Interviewer: The target is the protein-export protein SecB from Alcanivorax borkumensis: MADEQQQVFQLQRIYLKDTSFECPGAPEVFLQEWKPKVNVQLNNSARRVGEGDEFEVEITVTVTAKDEAEEKTFYLVEVKQAGIFTVKGIDGEERAQLLGAYCPNLLFPYVREVVSDLVAKGSFPQMVLQPINFDALYQQQRDQQQGNAAAAGETVQ

The starting minibinder is: QDHYNGGLIFIFPEPQSPDQFDRNLEFYVDEYLEHYGYDPDDEEDYEEAAEKVIEDQRAYSADPDDEDEFDALRAAMDRLIAKWRARR

Modelled complex:
């Protein structure tokens, strides 16, 4: 009989791969009225580590706060938050959903904390990332990738 | 399979005020214009970028049943487009 205990999904490590905070307009920027425009960009990815059953899942968030004219920068934040997960005996779509949705959702609170902490350390007003629907994001990204692959196949010269 | 890349998305921070939300929305449209190579002075391109922002926000919403949230987003975008047209 197959041993069902061969299915493993386990978080092994959570770590901050990269973090940066820049305030290029300091100290003059602190003399300006606080009316920023804030843009937050997110990317998540996963890749196999070596040839075994371990995967790195990573979220990258970039926060840009600029003045109303978008000419001067209050601050720039970049955070790369990752985790290593063992995924054994689970493959195909189920594995893709774990790595593309479940794992990022597990890591996102760490990203939210780091972003808020860095902005506060810059002496700027509180900034909190809103929660996002990683299942919906995963589904949209998967549909887009399948559409791109189909289009590329149809454009064969 | 061995690699997954979700692509780049734009998300909103928690706004501190309606003014903050509107300013952030303007920045997002400007970023979409640049990202997609749209002409920021062309009305059709501006409106297309604005629609893409709305579509993405609906797709990524943590609460897809919050019709008031989406109504507010559309109202804010209408204000932004009106402001853009007035500057022309």
């Amino acid at each position: 009989m197959a041993d069902e205990q061969q299915q493993v999904f386990q978080l092994q490590r959570i770590y901050l791969k990269d973090t940066s905070f820049e305030c290029p307009g300091a100290p003059e920027v602190f003399l300006q009225e606080w009316k920023p425009k804030v843009n937050v960009q997110l990317n998540n990815s996963a890749r196999r580590v070596g040839e075994g059953d371990e995967f790195e899942v990573e979220i990258t968030v970039t926060v840009t706060a600029k003045d109303e004219a978008e000419e001067k920068t209050f601050y720039l934040v970049e955070v790369k938050q990752a985790g290593i997960f063992t995924v054994k005996g689970i493959d195909g779509e189920e594995r893709a959903q774990l790595l593309g949705a479940y794992c990022p959702n597990l890591l996102f609170p760490y990203v939210r904390e780091v972003v808020s902490d860095l902005v506060a350390k810059g002496s700027f007003p509180q900034m909190v990332l809103q929660p996002i629907n990683f299942d919906a994001l995963y589904q949209q990204q998967r549909d887009q990738q399948q559409g791109n692959a189909a289009a590329a196949g149809e454009t064969v010269q | 399979q061995d690699h997954y890349n979700g692509g780049l998305i734009f998300i909103f921070p928690e706004p501190q005020s309606p003014d903050q939300f509107d300013r952030n929305l303007e920045f997002y449209v400007d970023e979409y214009l640049e990202h997609y190579g749209y002409d920021p002075d062309d009305e059709e391109d501006y409106e297309e970028a604005a629609e893409k922002v709305i579509e993405d926000q609906r797709a990524y919403s943590a609460d897809p049943d919050d019709e008031d949230e989406f109504d507010a987003l559309r109202a804010a975008m209408d204000r932004l487009i009106a402001k853009w047209r007035a500057r022309r």

Designer: All structures and binding outcomes here are predicted, not measured.

Interviewer: How does the first candidate, Y4V/F10L/N24P, rank against the starting binder?

Designer: Far below it in predicted binding, with no reliable pose. Originally, binder Y4 lies against target S45, G100 and Y138, F10 against target Q41, and N24 hydrogen-bonds to the target's V38 backbone. Lost aromatic bulk or a helix-disrupting proline could be responsible.

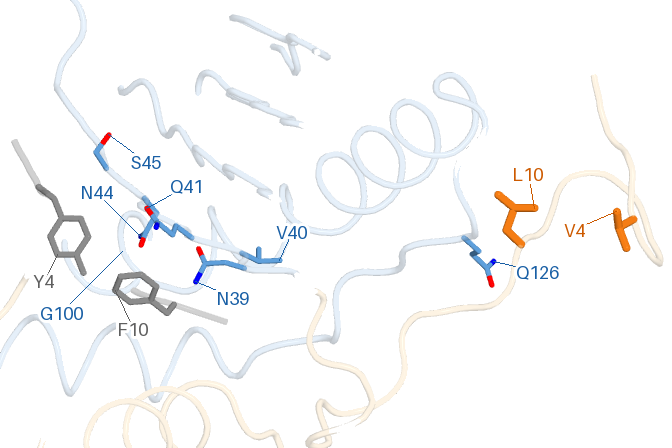
Y4V and F10L overlaid on the starting pose near target S45, G100 and Q41, with old side chains gray, new ones orange and target residues blue. Each close-up shows one of several predicted models, with close polar atoms joined by dashes; the description keeps to bonds found in a majority of the models.

Interviewer: Does N5S/F27Y favor or disfavor binding?

Designer: Neither, by prediction, so the starting design stays. Binder S5 lacks asparagine's hydrogen bond to target N43. Y27 still covers target K37, V38 and N39 but leaves T64, K66 and E70. Those lost contacts may be dispensable, or offset elsewhere.

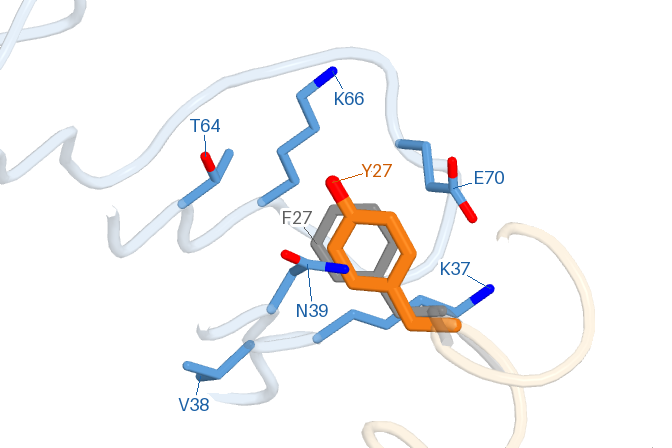
F27Y with target K37, V38, N39, T64, K66 and E70.

Interviewer: What does E14Q/Y28S do to affinity?

Designer: It raises predicted affinity greatly, and this candidate becomes the current lead. Binder Q14 trades backbone pairing with target V128 for a backbone hydrogen bond to Q130. Binder Y28 rested on target N39 and bonded to V40's backbone; the smaller S28 hydrogen-bonds to N39, which binder I11 and E31 now also reach. Removing the ring may allow a closer fit, but neither replacement is tested alone.

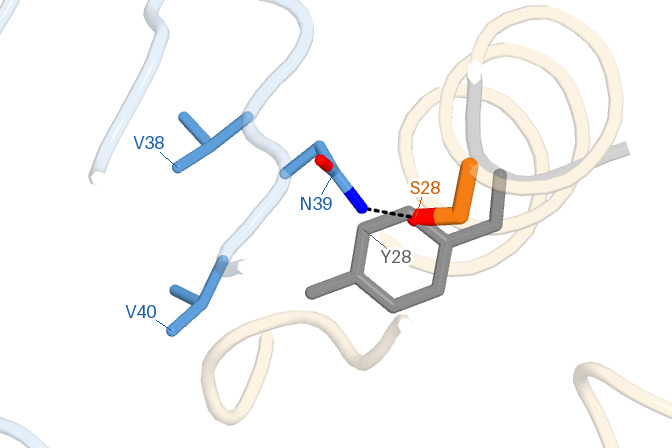
Y28S with target V38, N39 and V40.

Interviewer: Is E26I/S61N expected to enhance or reduce affinity?

Designer: It is expected to reduce it sharply. Binder E26 forms a salt bridge with target K37, which nonpolar isoleucine cannot do. Binder position 61 only grazes target N133 either way, so the lost charge pair is the likelier cause.

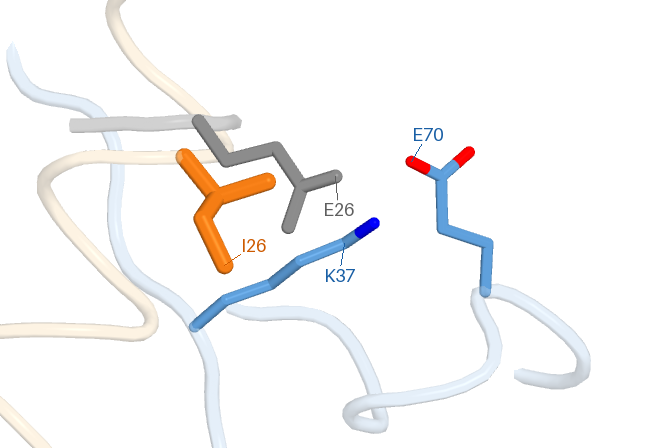
E26I with target K37 and E70.

Interviewer: Where does L8N/F12M/A59Q rank against the current lead?

Designer: Below it in modelled binding. Binder N8 hydrogen-bonds to target Q41 where leucine packed, and Q59 bonds to target Q140 where alanine touched L137. Binder position 12 stays marginal. Exposed hydrogen bonds compete with water and may not repay the lost nonpolar contact.

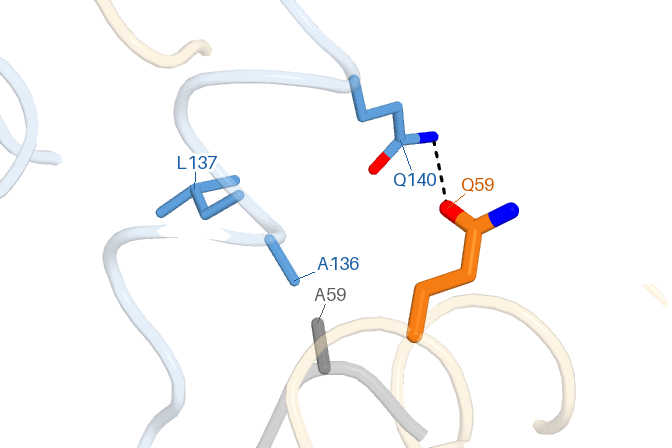
A59Q with target A136, L137 and Q140.

Interviewer: Does K52L/E55D/P64A help or hinder binding?

Designer: It hinders predicted binding. In the binder's second helix, E55 rests on target Q140, and the shorter aspartate apparently cannot reach. The binder's faint contacts from K52 to target Q140 and Q144, and from P64 to target N133, also vanish.

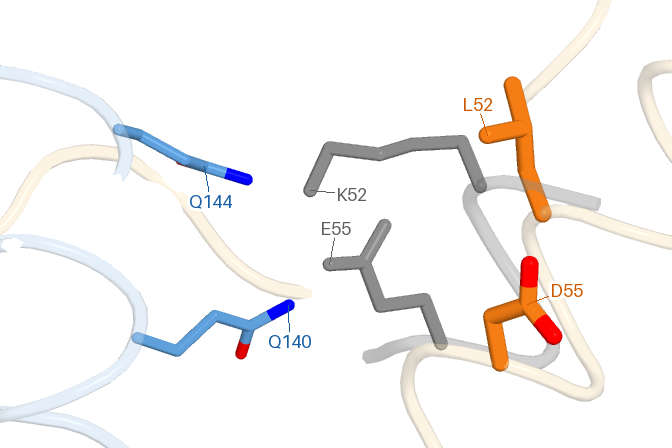
E55D and K52L with target Q140 and Q144.

Interviewer: How does N5P/Q20S/E69Y change affinity?

Designer: Predicted affinity rises, making this the current lead, with E14Q/Y28S retained. The new residues hardly touch the target: binder P5 gives up the bond to target N43, S20 leaves target P36, and Y69 brushes target Q130. However, binder Y4 shifts from target G100 and Y138 onto A46 and F55, and hydrogen-bonds to R95. Proline may stiffen the loop in a helpful shape, though its effect isn't isolated.

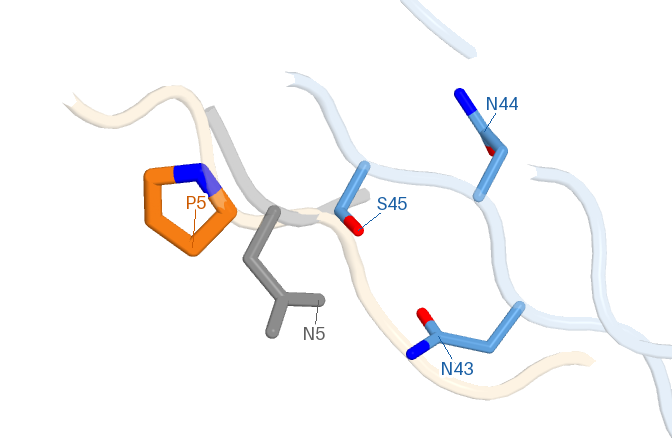
N5P with target N43, N44 and S45.

Interviewer: Should D2P/F27Y/S28G be enhancing or reducing?

Designer: Strongly reducing, by prediction. Binder P2 has neither the charge nor the backbone NH for aspartate's salt bridge and pairing with target R48. G28 loses the bond to target N39, and Y27 again covers less surface. F27Y appeared in a neutral candidate earlier, so the other two are more suspect.

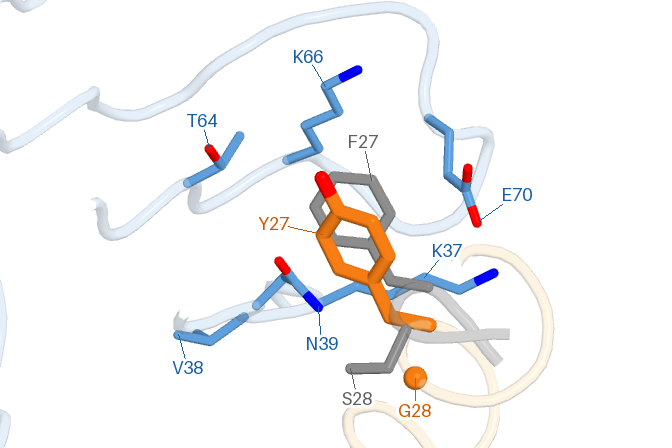
F27Y and S28G with target K37, V38, N39, T64, K66 and E70.

Interviewer: How does F10L/D19R/S28Q compare with the current lead?

Designer: It ranks far lower in computed binding. Binder L10 keeps target Q41 but loses N39, and Q28 merely skims N39 where serine hydrogen-bonded. Binder R19 loses aspartate's faint contact with target K35. The loosened hold on N39 may matter most.

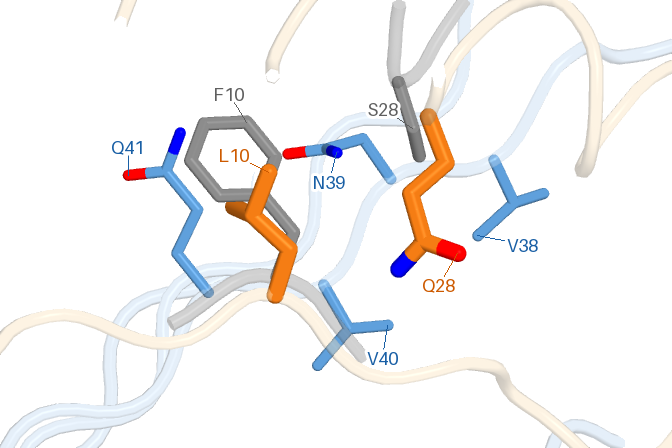
F10L and S28Q with target V38, N39, V40 and Q41.

Interviewer: Is binding favored or disfavored by Q16W/S28N?

Designer: Strongly disfavored, in the prediction. Binder N28 keeps the hydrogen bond to target N39 and adds one to V38's backbone, while W16 loses glutamine's light touch on target Q126. Binder N24's packing on target V38 and E26's bridge to target K37 disappear, suggesting that the helix sits less well.

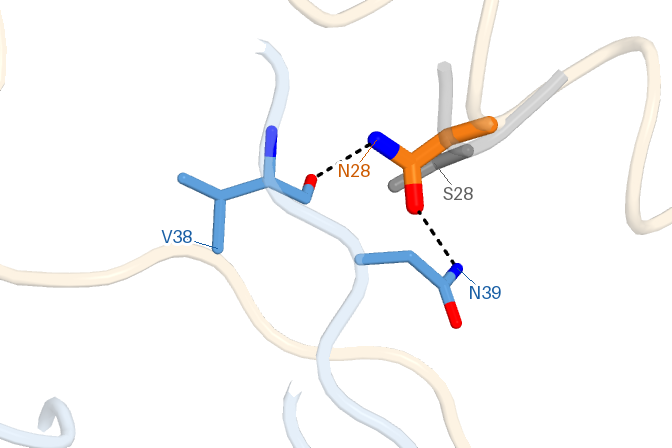
S28N with target V38 and N39.

Interviewer: What happens to affinity with Y4Q/A62P/Y69R?

Designer: Predicted affinity falls steeply. Binder Y4 nestles among target A46, F55, A96 and L99 while bonding to R95; glutamine gives up that hydrophobic patch. Binder positions 62 and 69 keep their contacts with target P131 and Q130, which points toward the lost ring.

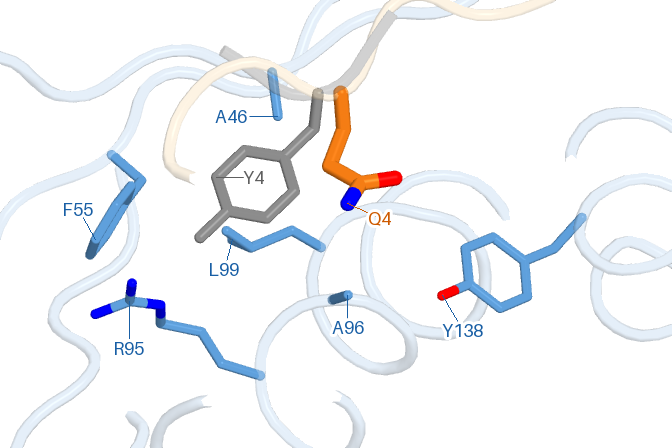
Y4Q with target A46, F55, R95, A96 and L99.

Interviewer: Would you expect L8I/N24H to enhance affinity or reduce it?

Designer: A large reduction is expected. Binder I8 keeps target Q41 and adds N43; H24 keeps the bond to target V38 and adds packing on K37. These contacts don't explain the drop, though binder I11 loses target L42 and S28 loses its bond to target N39.

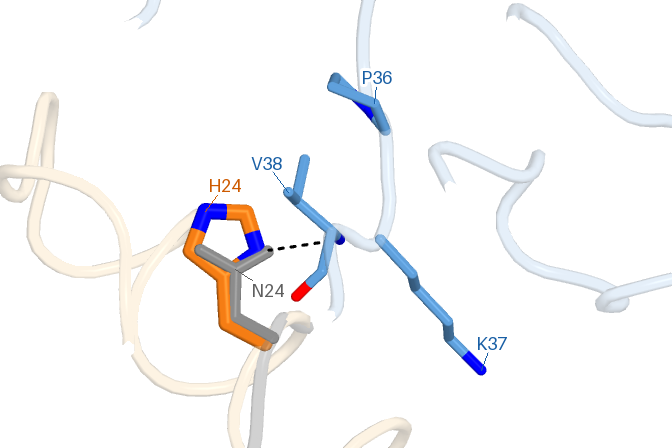
N24H with target P36, K37 and V38.

Interviewer: Where do you place F10Y/R23M/E26R?

Designer: Far below the current lead in predicted binding, with no dependable pose. In the lead, binder R23 lies along target K35 and K37 and bonds to P36's backbone, which methionine's side chain is unlikely to reproduce. E26R would put a positive charge beside target K37, and F10Y adds a hydroxyl near target N39 and Q41. Any could contribute.

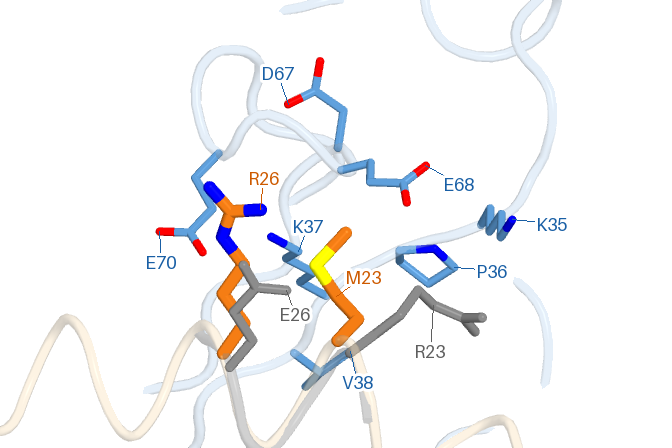
R23M and E26R overlaid on the lead's pose near target K35, P36, K37 and E70.

Interviewer: Does Q1E/G6P/S61H work for or against binding?

Designer: Heavily against it, as modelled. Binder G6 pairs with the backbone of target N44; proline lacks the NH, and the pairing disappears. Binder D2 also lets go of target R48, so the whole N-terminal stretch may be displaced. Binder positions 1 and 61 remain peripheral.

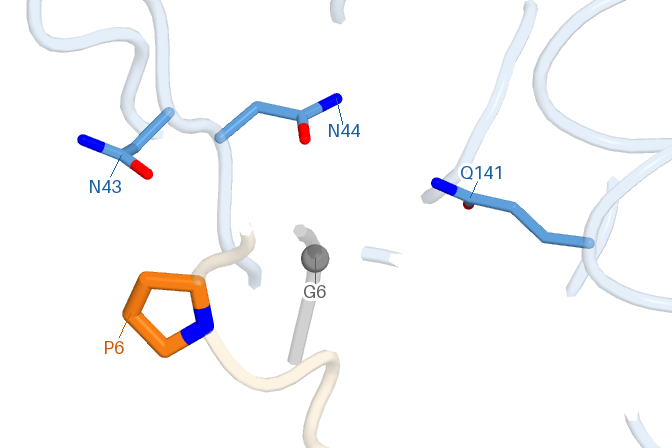
G6P with target N43, N44 and Q141.

Interviewer: What is the effect of D2F/L8F/I11V on affinity?

Designer: A large predicted drop. Binder F2 abandons target R48 for F55, which binder Y4 no longer touches, so the rings may compete. The shorter V11 keeps its backbone pairing with target V40 but loses L42. Binder F8 still rests on target Q41.

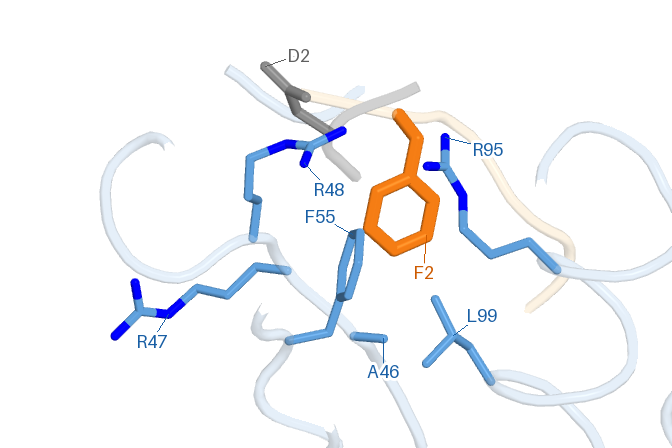
D2F with target A46, R48 and F55.

Interviewer: Is I9V/P13E/Q14F likely to be enhancing or reducing?

Designer: It is predicted to be strongly reducing. Binder V9 keeps backbone pairing with target L42 but no longer packs against it. E13 places a charge against nonpolar target V38 and M127. Both plausibly cost more than F14 gains by spreading over target L129, Q130 and P131.

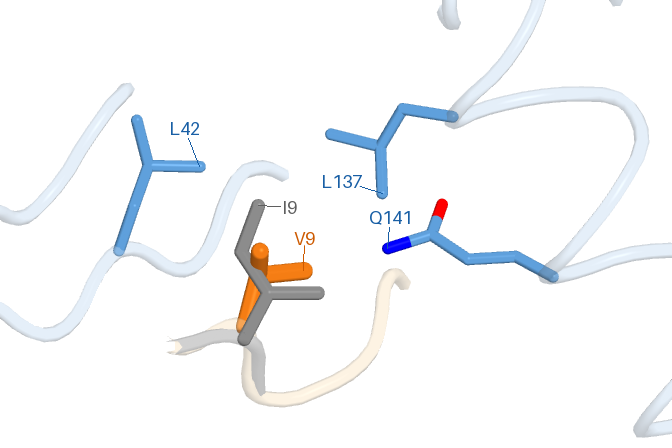
I9V with target L42, L137 and Q141.

Interviewer: How does R23Y/E31Y rank?

Designer: Far beneath the current lead in predicted binding. Binder Y23 touches target K37 and V38 but loses K35 and the bond to P36, while Y31 loses glutamate's contact with target N39. Binder N24 and F27 also lose contacts with target V38, suggesting that the rings unseat the helix.

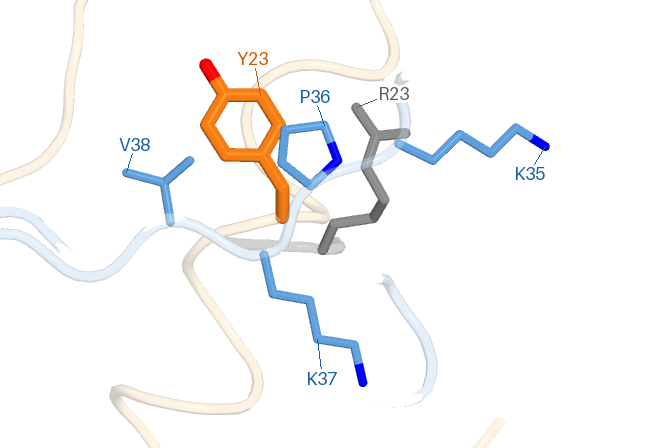
R23Y with target K35, P36, K37 and V38.

Interviewer: Does G6D/L8F/F12Y favor or disfavor binding?

Designer: It strongly disfavors predicted binding, and no trustworthy pose emerges. Binder G6, paired with target N44, may need glycine's compactness or flexibility. The replacements at binder L8, beside target Q41, and F12, just brushing target Q130, could also contribute.

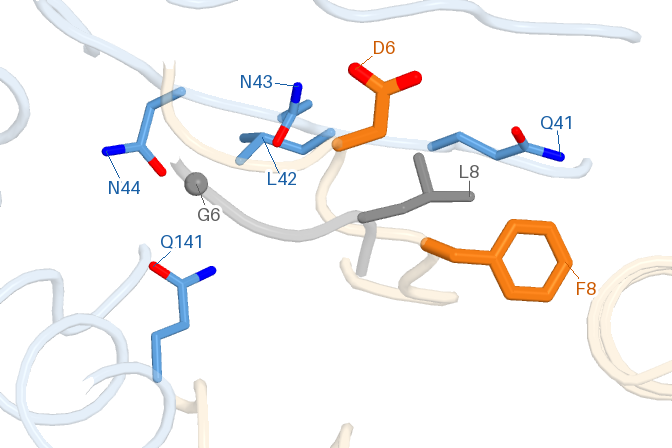
G6D and L8F overlaid on the lead's pose near target Q41, N43 and N44.

Interviewer: Which design is best overall?

Designer: The one carrying N5P/E14Q/Q20S/Y28S/E69Y, with a confidently modelled interface and far better predicted binding than the start: QDHYPGGLIFIFPQPQSPDSFDRNLEFSVDEYLEHYGYDPDDEEDYEEAAEKVIEDQRAYSADPDDEDYFDALRAAMDRLIAKWRARR

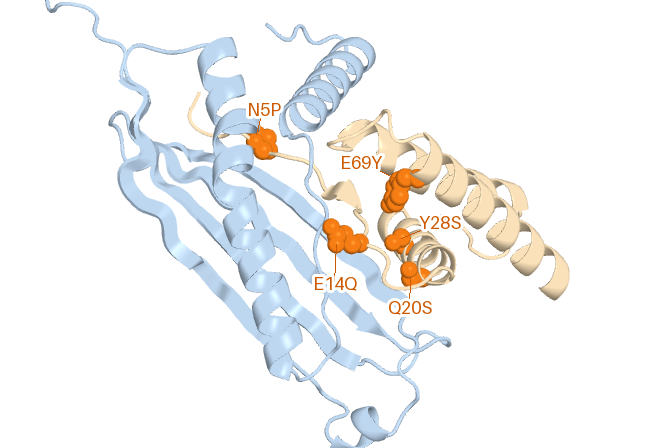
The final complex, with the target pale blue, the binder pale orange and side chains that differ from the start as orange spheres.

Interviewer: What does this target want from a binder?

Designer: The predictions favor backbone pairing along the target's strand from V40 to R48, through binder positions 2, 4, 6, 9 and 11. On that stretch they favor aspartate at 2 for target R48, tyrosine at 4 for the F55 and L99 patch, glycine at 6, phenylalanine at 10, and isoleucines at 9 and 11 to reach target L42.

In the binder's first helix, they favor R23 and N24 bonding to the target's backbone, acidic E26 facing target K37, aromatic F27 across the strand, and a small polar serine at 28 beside target N39. Binder P13 covers target V38 and M127, and Y60, never varied, lies on target L137 and Q140.

They disfavor proline where a backbone NH pairs, shortened hydrophobic side chains, lost salt bridges and new rings at 23 or 31. Extra contacts often accompany weaker predicted binding when existing ones slip. Since every candidate combines replacements, each single-position preference remains an inference.